Biochemist: The target is a DUF3052 domain-containing protein from Streptomyces: MAAPTKTVAQKLLIKPGTTVWATPEEHLPLIGALPVDVDVADVLSTATTGLMFAADESALHRLLDEHRDGLSGAVNFWVVYPKGNKADINRDSLRRILAEYGMRPIAQIAVDETWSALRFRMLREGEVFDADARD

The starting design is a 65-residue minibinder: QSLPEAFYEEAKEIAKIMLSQGYSKDDIFEYLSEPFQDLEEELDEENKQILLDLMDKFDEWLFSQ

Backbone model:
Amino acid sequence: MAAPTKTVAQKLLIKPGTTVWATPEEHLPLIGALPVDVDVADVLSTATTGLMFAADESALHRLLDEHRDGLSGAVNFWVVYPKGNKADINRDSLRRILAEYGMRPIAQIAVDETWSALRFRMLREGEVFDADARD
Amino acid sequence: QSLPEAFYEEAKEIAKIMLSQGYSKDDIFEYLSEPFQDLEEELDEENKQILLDLMDKFDEWLFSQ
Repeated sequence: MAAPTKTVAQKLLIKPGTTVWATPEEHLPLIGALPVDVDVADVLSTATTGLMFAADESALHRLLDEHRDGLSGAVNFWVVYPKGNKADINRDSLRRILAEYGMRPIAQIAVDETWSALRFRMLREGEVFDADARD
Repeated sequence: QSLPEAFYEEAKEIAKIMLSQGYSKDDIFEYLSEPFQDLEEELDEENKQILLDLMDKFDEWLFSQ
């Protein structure tokens, strides 16, 4: 077999035998096939990978507020959002919003022609992050 | 210079070439995020933390261009 192209789930660092949390859960099929033995978690803090699907800033804020207590436990956390700045949500607004919850971006992957996923991590104690570096 | 730092400098050079060829910053970041994450998975914990900090710096550098 030739050298493989990674699936979307692989690019999201989802490993066999781990757990995935997604909100809203009905959007999970957007990332395609999952590796073997991956379970869907009920709570973000118990999952290896968290996926938050947000089409606009209002939805993103609501989801982050609802799940705030679980964010610090996320091992791999991704926000899936529409490409091309076609809504009021884009990479810059994600950077600013997630900073309010103590997170910063670290990587990005394409989900498909329409959706991107931006990976975030928690800021460490004493870490400085300028979320407003627009100019 | 460490392996994460060498990778970071090479990633910047590749990004500069891609910018000159007309690729968008989003396409460049997506292209290079995958090899960064491949390296992340191969490193011990100490070097993994160094790489993660450099991935942050790469993000900031690229999107300031």

Where do they meet?

Structural biologist: Binder helices 2 and 3 lie against a target strand containing Ile106, Ala107 and Gln108, surrounded by lysines and arginines. Every binder residue we discuss is numbered from 26 to 63; the rest are the target's. The structures and binding effects are computed rather than measured, so they may be mistaken.

Biochemist: What does the first trial, E30L/F63Q, do?

Structural biologist: Glu30 in helix 2 hydrogen-bonds to target Gln108 and Ser116 and rests against Ile109 and Ala110, while Phe63 in helix 3 leans on Arg91. The variant is a far poorer predicted binder, with no reliable placement. Losing either residue's contacts could be responsible.

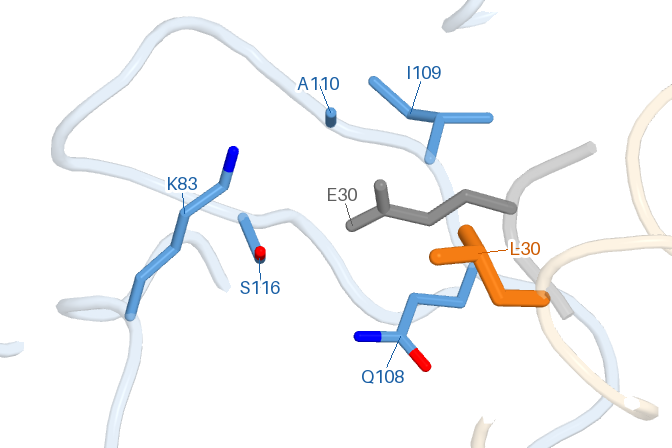
E30L is shown near target Gln108 and Ser116, with the old side chain gray, the new one orange and target residues blue. In every panel, a dashed line is a polar contact in that particular model; only those that persist from model to model count as bonds in the text.

Biochemist: And E30G alone?

Structural biologist: This removes the same hydrogen-bonding side chain, and the modelled interaction gets weaker. Glycine only grazes target Gln108, suggesting that glutamate's bonds and packing matter, though glycine may also loosen the helix.

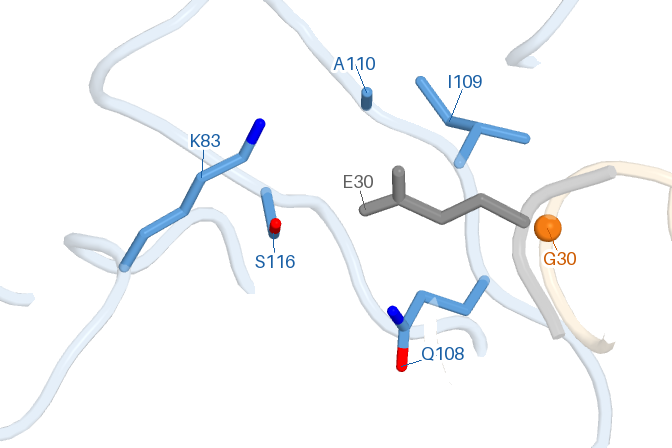
E30G is shown with target Gln108, Ile109 and Ser116.

Biochemist: What about E30Y/D56W?

Structural biologist: Besides Glu30, this replaces Asp56 in helix 3, which forms salt bridges with target Arg104 and Arg121. Predicted binding is much weaker. No dependable structure emerges, but aromatic rings plausibly substitute poorly for one or both acids.

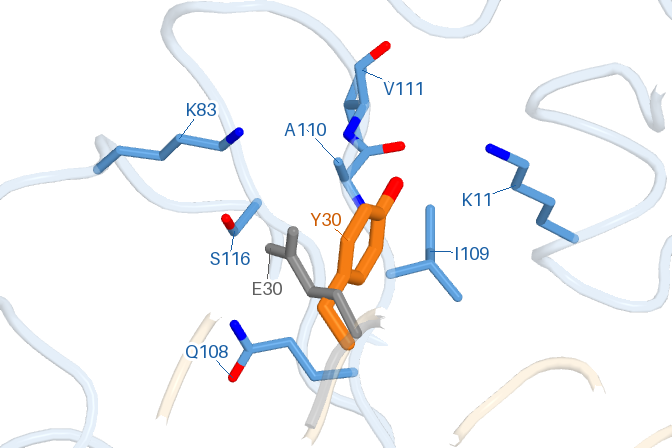
E30Y is laid onto the earlier design's pose beside target Gln108 and Ser116.

Biochemist: How does E41W/D59Y fare?

Structural biologist: Glu41 in helix 2 pairs with target Lys15, and Asp59 in helix 3 with Arg91. This is a poorer predicted binder. Trp41 lies against Lys15, while Tyr59 hydrogen-bonds to Arg91 and touches Arg95 and Pro105. Those contacts apparently fail to repay the lost charge pairs.

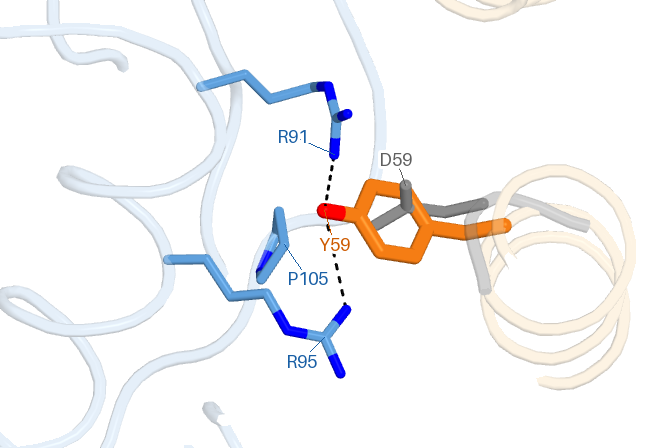
D59Y is shown with target Arg91, Arg95 and Pro105.

Biochemist: And E34D/E41I?

Structural biologist: Glu34 in helix 2 rests against target Lys6, and Glu41 has its Lys15 bridge. The modelled interaction gets far weaker. Asp34 gains a salt bridge to Lys6, but Ile41 scarcely reaches Lys15. The lost bridge may contribute, though this trial cannot separate the swaps.

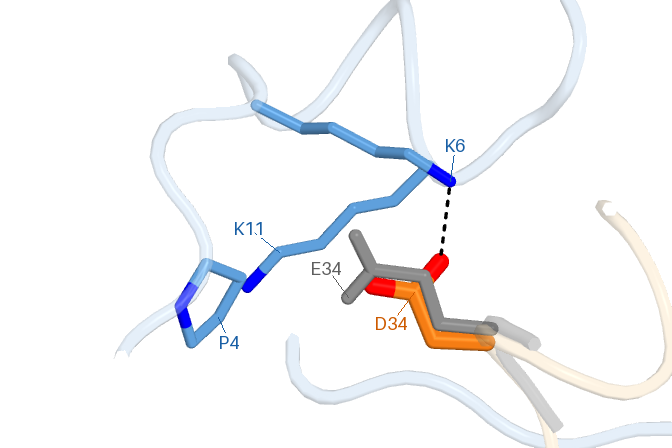
E34D is shown with target Lys6 and Lys11.

Biochemist: What happens with E30R/E40D?

Structural biologist: Glu30 holds target Gln108 and Ser116, and Glu40, further along helix 2, pairs with Arg119. The result is a much poorer predicted binder with no trustworthy pose. Arginine brings positive charge to a basic surface, and aspartate may be too short for Arg119.

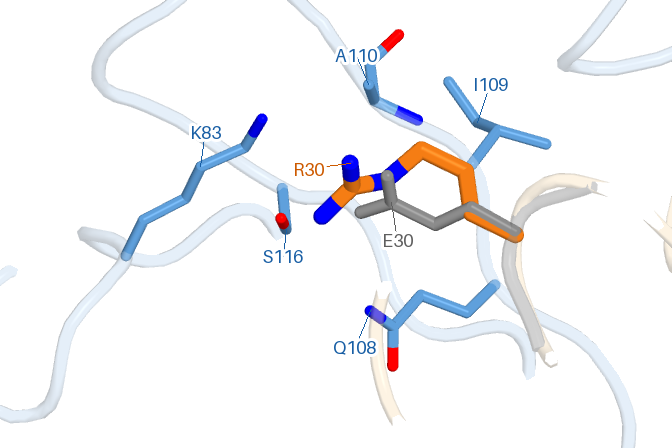
E30R is laid onto the earlier design's pose near target Lys83, Gln108 and Ser116.

Biochemist: And E41I/D56R?

Structural biologist: Glu41 bridges to target Lys15, and Asp56 to Arg104 and Arg121. The modelled interaction weakens sharply. The binder's position is uncertain, but an arginine facing two others would probably be repelled.

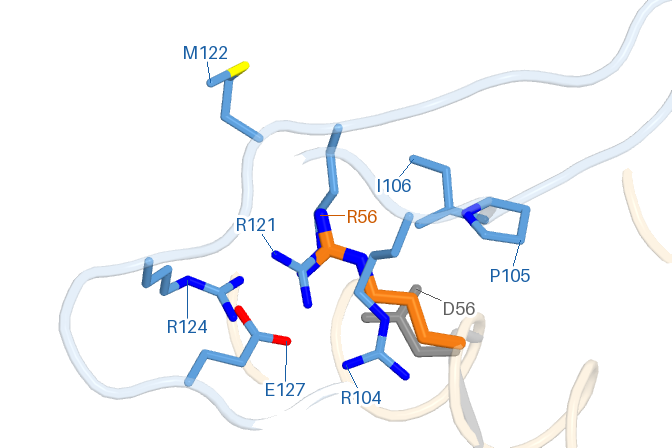
D56R is laid onto the earlier design's pose near target Arg104 and Arg121.

Biochemist: What of M55Y/D56L?

Structural biologist: Met55 in helix 3 brushes target Ile106, Ala107 and Arg119, next to Asp56 and its bridges. This is a far poorer predicted binder, without a credible pose. Losing the acid at 56 is a recurring suspect, though always alongside another swap.

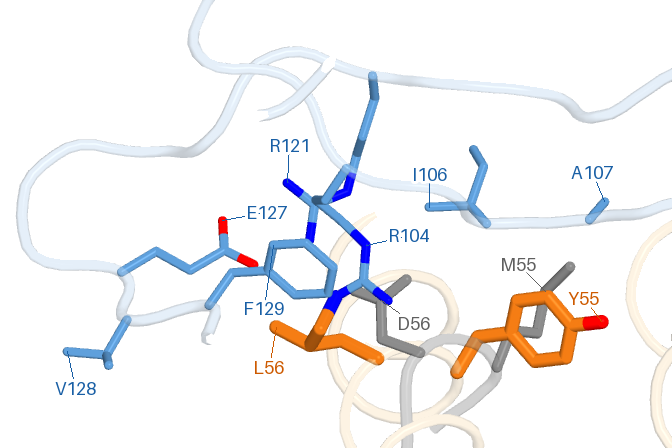
M55Y/D56L is shown with target Arg104, Ile106 and Arg121.

Biochemist: What does F29W do?

Structural biologist: Phe29 in helix 2 sits against target Ala107 and Gln108. With tryptophan, the modelled interaction gets stronger, and this variant replaces the start as the working design. Trp29 keeps both contacts, Asp26 gains a hydrogen bond to Gln108, and Glu34 leaves Lys6 to pair with Lys11. The larger ring may seat the helix more favorably.

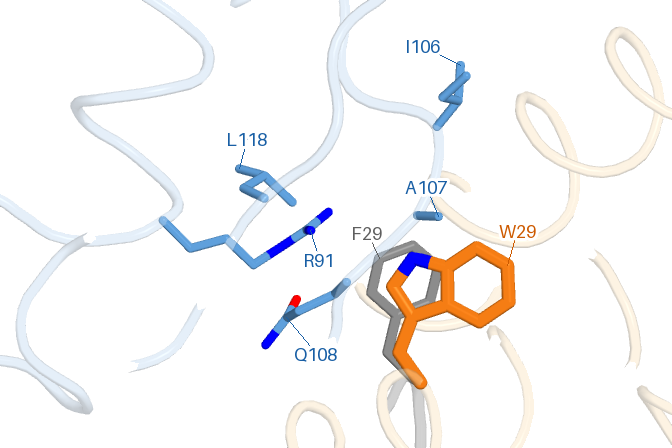
F29W is shown with target Ile106, Ala107 and Gln108.

Biochemist: And W29F/M55W?

Structural biologist: Trp29 covers target Ala107 and Gln108, while Met55 only skims the surface. Predicted binding is about level with the working design, which stays. Phe29 touches Ile106 through Gln108, and Trp55 hydrogen-bonds to the Ile106 backbone, perhaps offsetting the smaller ring at 29.

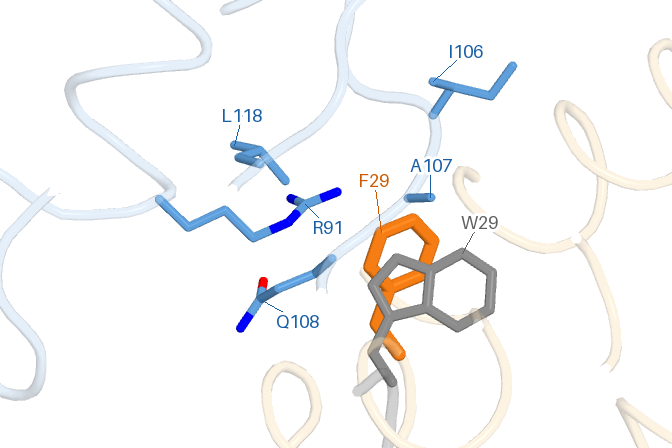
W29F is shown with target Ile106, Ala107 and Gln108.

Biochemist: How about W29F/N47D?

Structural biologist: Trp29 lies on that strand, whereas Asn47 in helix 3 has no lasting target contact. The variant is a poorer predicted binder. Asp47 finds no partner either, and the bonds from Asp26 to Gln108 and Glu34 to Lys11 disappear. Returning to phenylalanine could explain this by itself.

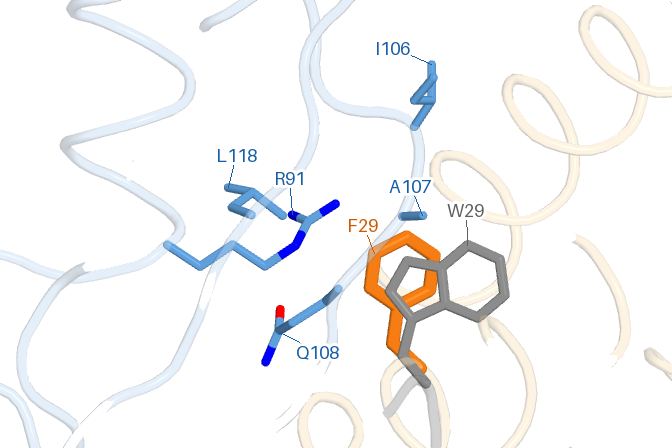
W29F is shown beside target Ala107 and Gln108.

Biochemist: And W29Y/E40D?

Structural biologist: These replace the ring on target Ala107 and Gln108 and the acid paired with Arg119. The modelled interaction gets much weaker, leaving no reliable pose. Both trials containing E40D fare badly, hinting that reach matters, but neither isolates it.

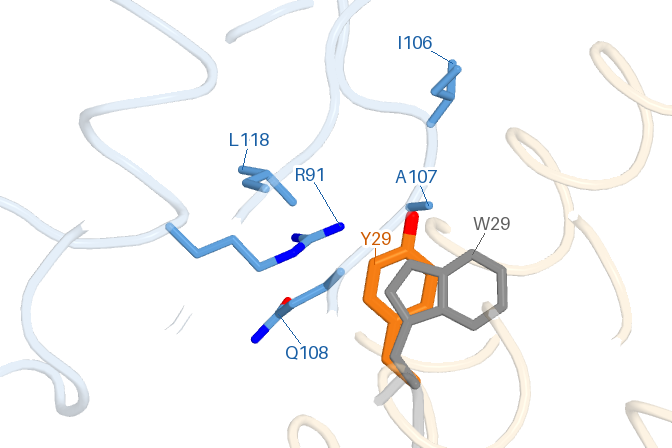
W29Y is shown with target Ala107 and Gln108.

Biochemist: What comes of D59W/F63W?

Structural biologist: Asp59 and Phe63 both engage target Arg91, by charge and packing respectively. Predicted binding weakens. Trp63 still lies against Arg91, but Trp59 hardly meets it, and Glu60 loses its bridge to Arg104. Bulk again seems a poor exchange for charge at 59.

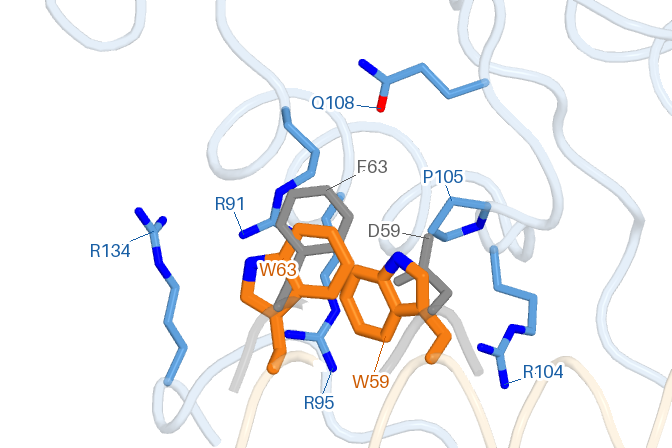
D59W/F63W is shown with target Arg91, Arg95 and Arg104.

Biochemist: And L52F/K57D?

Structural biologist: In helix 3, Leu52 grazes target Ile106, and Lys57 has no steady partner. This is a better predicted binder and becomes the working design. Phe52 presses against Ile106 and Arg121, and Met55 settles onto Ile106. Asp57 makes no steady contact, but its charge may suit the basic target, so either swap could be helping.

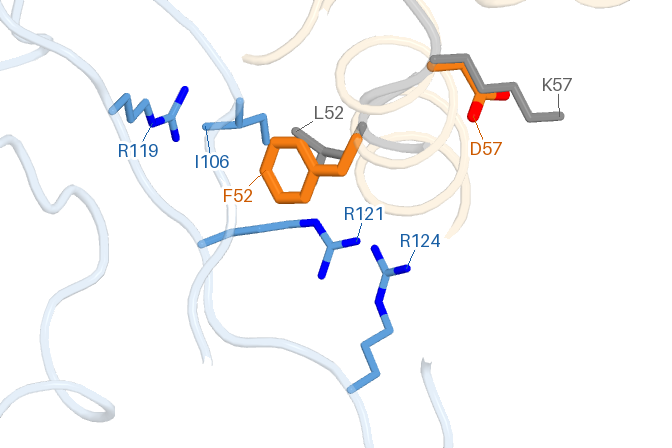
L52F/K57D is shown with target Ile106 and Arg121.

Biochemist: What about E40L?

Structural biologist: Glu40 forms the salt bridge to target Arg119. Leucine there makes a far poorer predicted binder. It has no stable contact, while Trp29 loses Ala107 and Gln37 loses its bond to the Lys11 backbone. The bridge probably helps anchor helix 2.

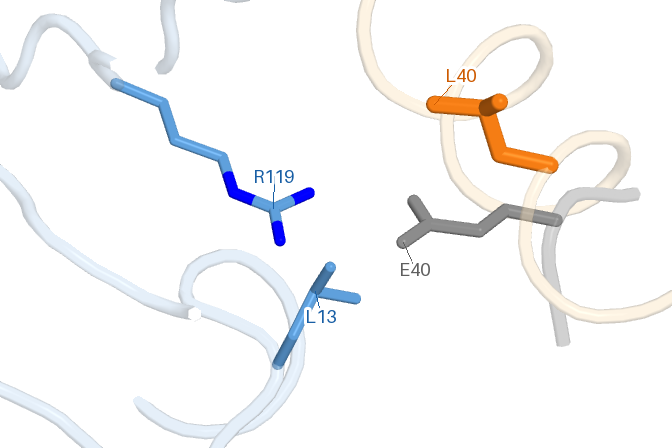
E40L is shown with target Leu13 and Arg119.

Biochemist: How does F52L/D56E fare?

Structural biologist: Phe52 touches target Ile106 and Arg121, and Asp56 bridges Arg104 and Arg121. The modelled interaction gets stronger, so both swaps enter the working design. Leu52 still meets Arg121, while Glu56 keeps both bridges and adds packing against Ile106 and Arg121. Gln49 and Asp53 also gain bonds to Arg121. The longer acid may fit better, although its effect is not isolated.

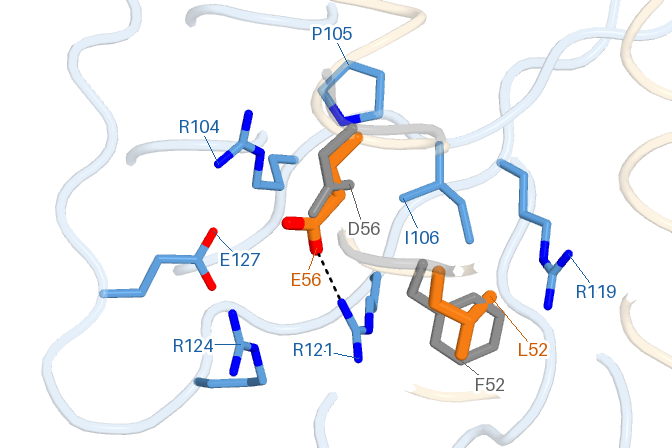
F52L/D56E is shown with target Arg104, Ile106 and Arg121.

Biochemist: And E34D alone?

Structural biologist: Glu34 now lies along target Lys11 and forms a salt bridge with it. The variant is a poorer predicted binder. Asp34 barely reaches Lys6 or Lys11, so the same charge on a shorter side chain seems insufficient.

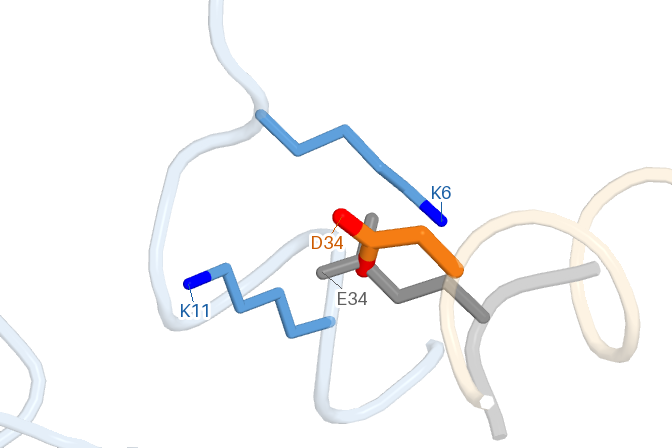
E34D is shown beside target Lys6 and Lys11.

Biochemist: Which design is best overall?

Structural biologist: It carries F29W/D56E/K57D, with position 52 back to leucine, and is a far better predicted binder than the start, with a confidently modelled interface. Its sequence is: QSLPEAFYEEAKEIAKIMLSQGYSKDDIWEYLSEPFQDLEEELDEENKQILLDLMEDFDEWLFSQ

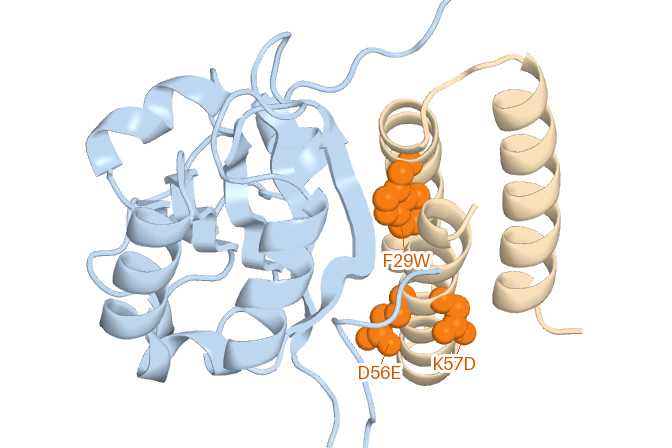
The final complex shows the target in pale blue, the binder in pale orange, and side chains differing from the start as orange spheres.

Biochemist: So what does this target want from a binder?

Structural biologist: The predictions favor acids that reach its basic residues, around close packing on the Ile106 to Gln108 strand. Single swaps support tryptophan at 29 on that strand, Glu30 for target Gln108 and Ser116, Glu34 for Lys11 and especially Glu40 for Arg119. Paired swaps suggest, less firmly, Glu56 between Arg104 and Arg121, Glu41 for Lys15, Asp59 for Arg91 and perhaps an acid at 57. The predictions argue against shortening the glutamates at 34 and 40, trading interface acids for hydrophobic or aromatic side chains, and placing positive charge against this already positive surface.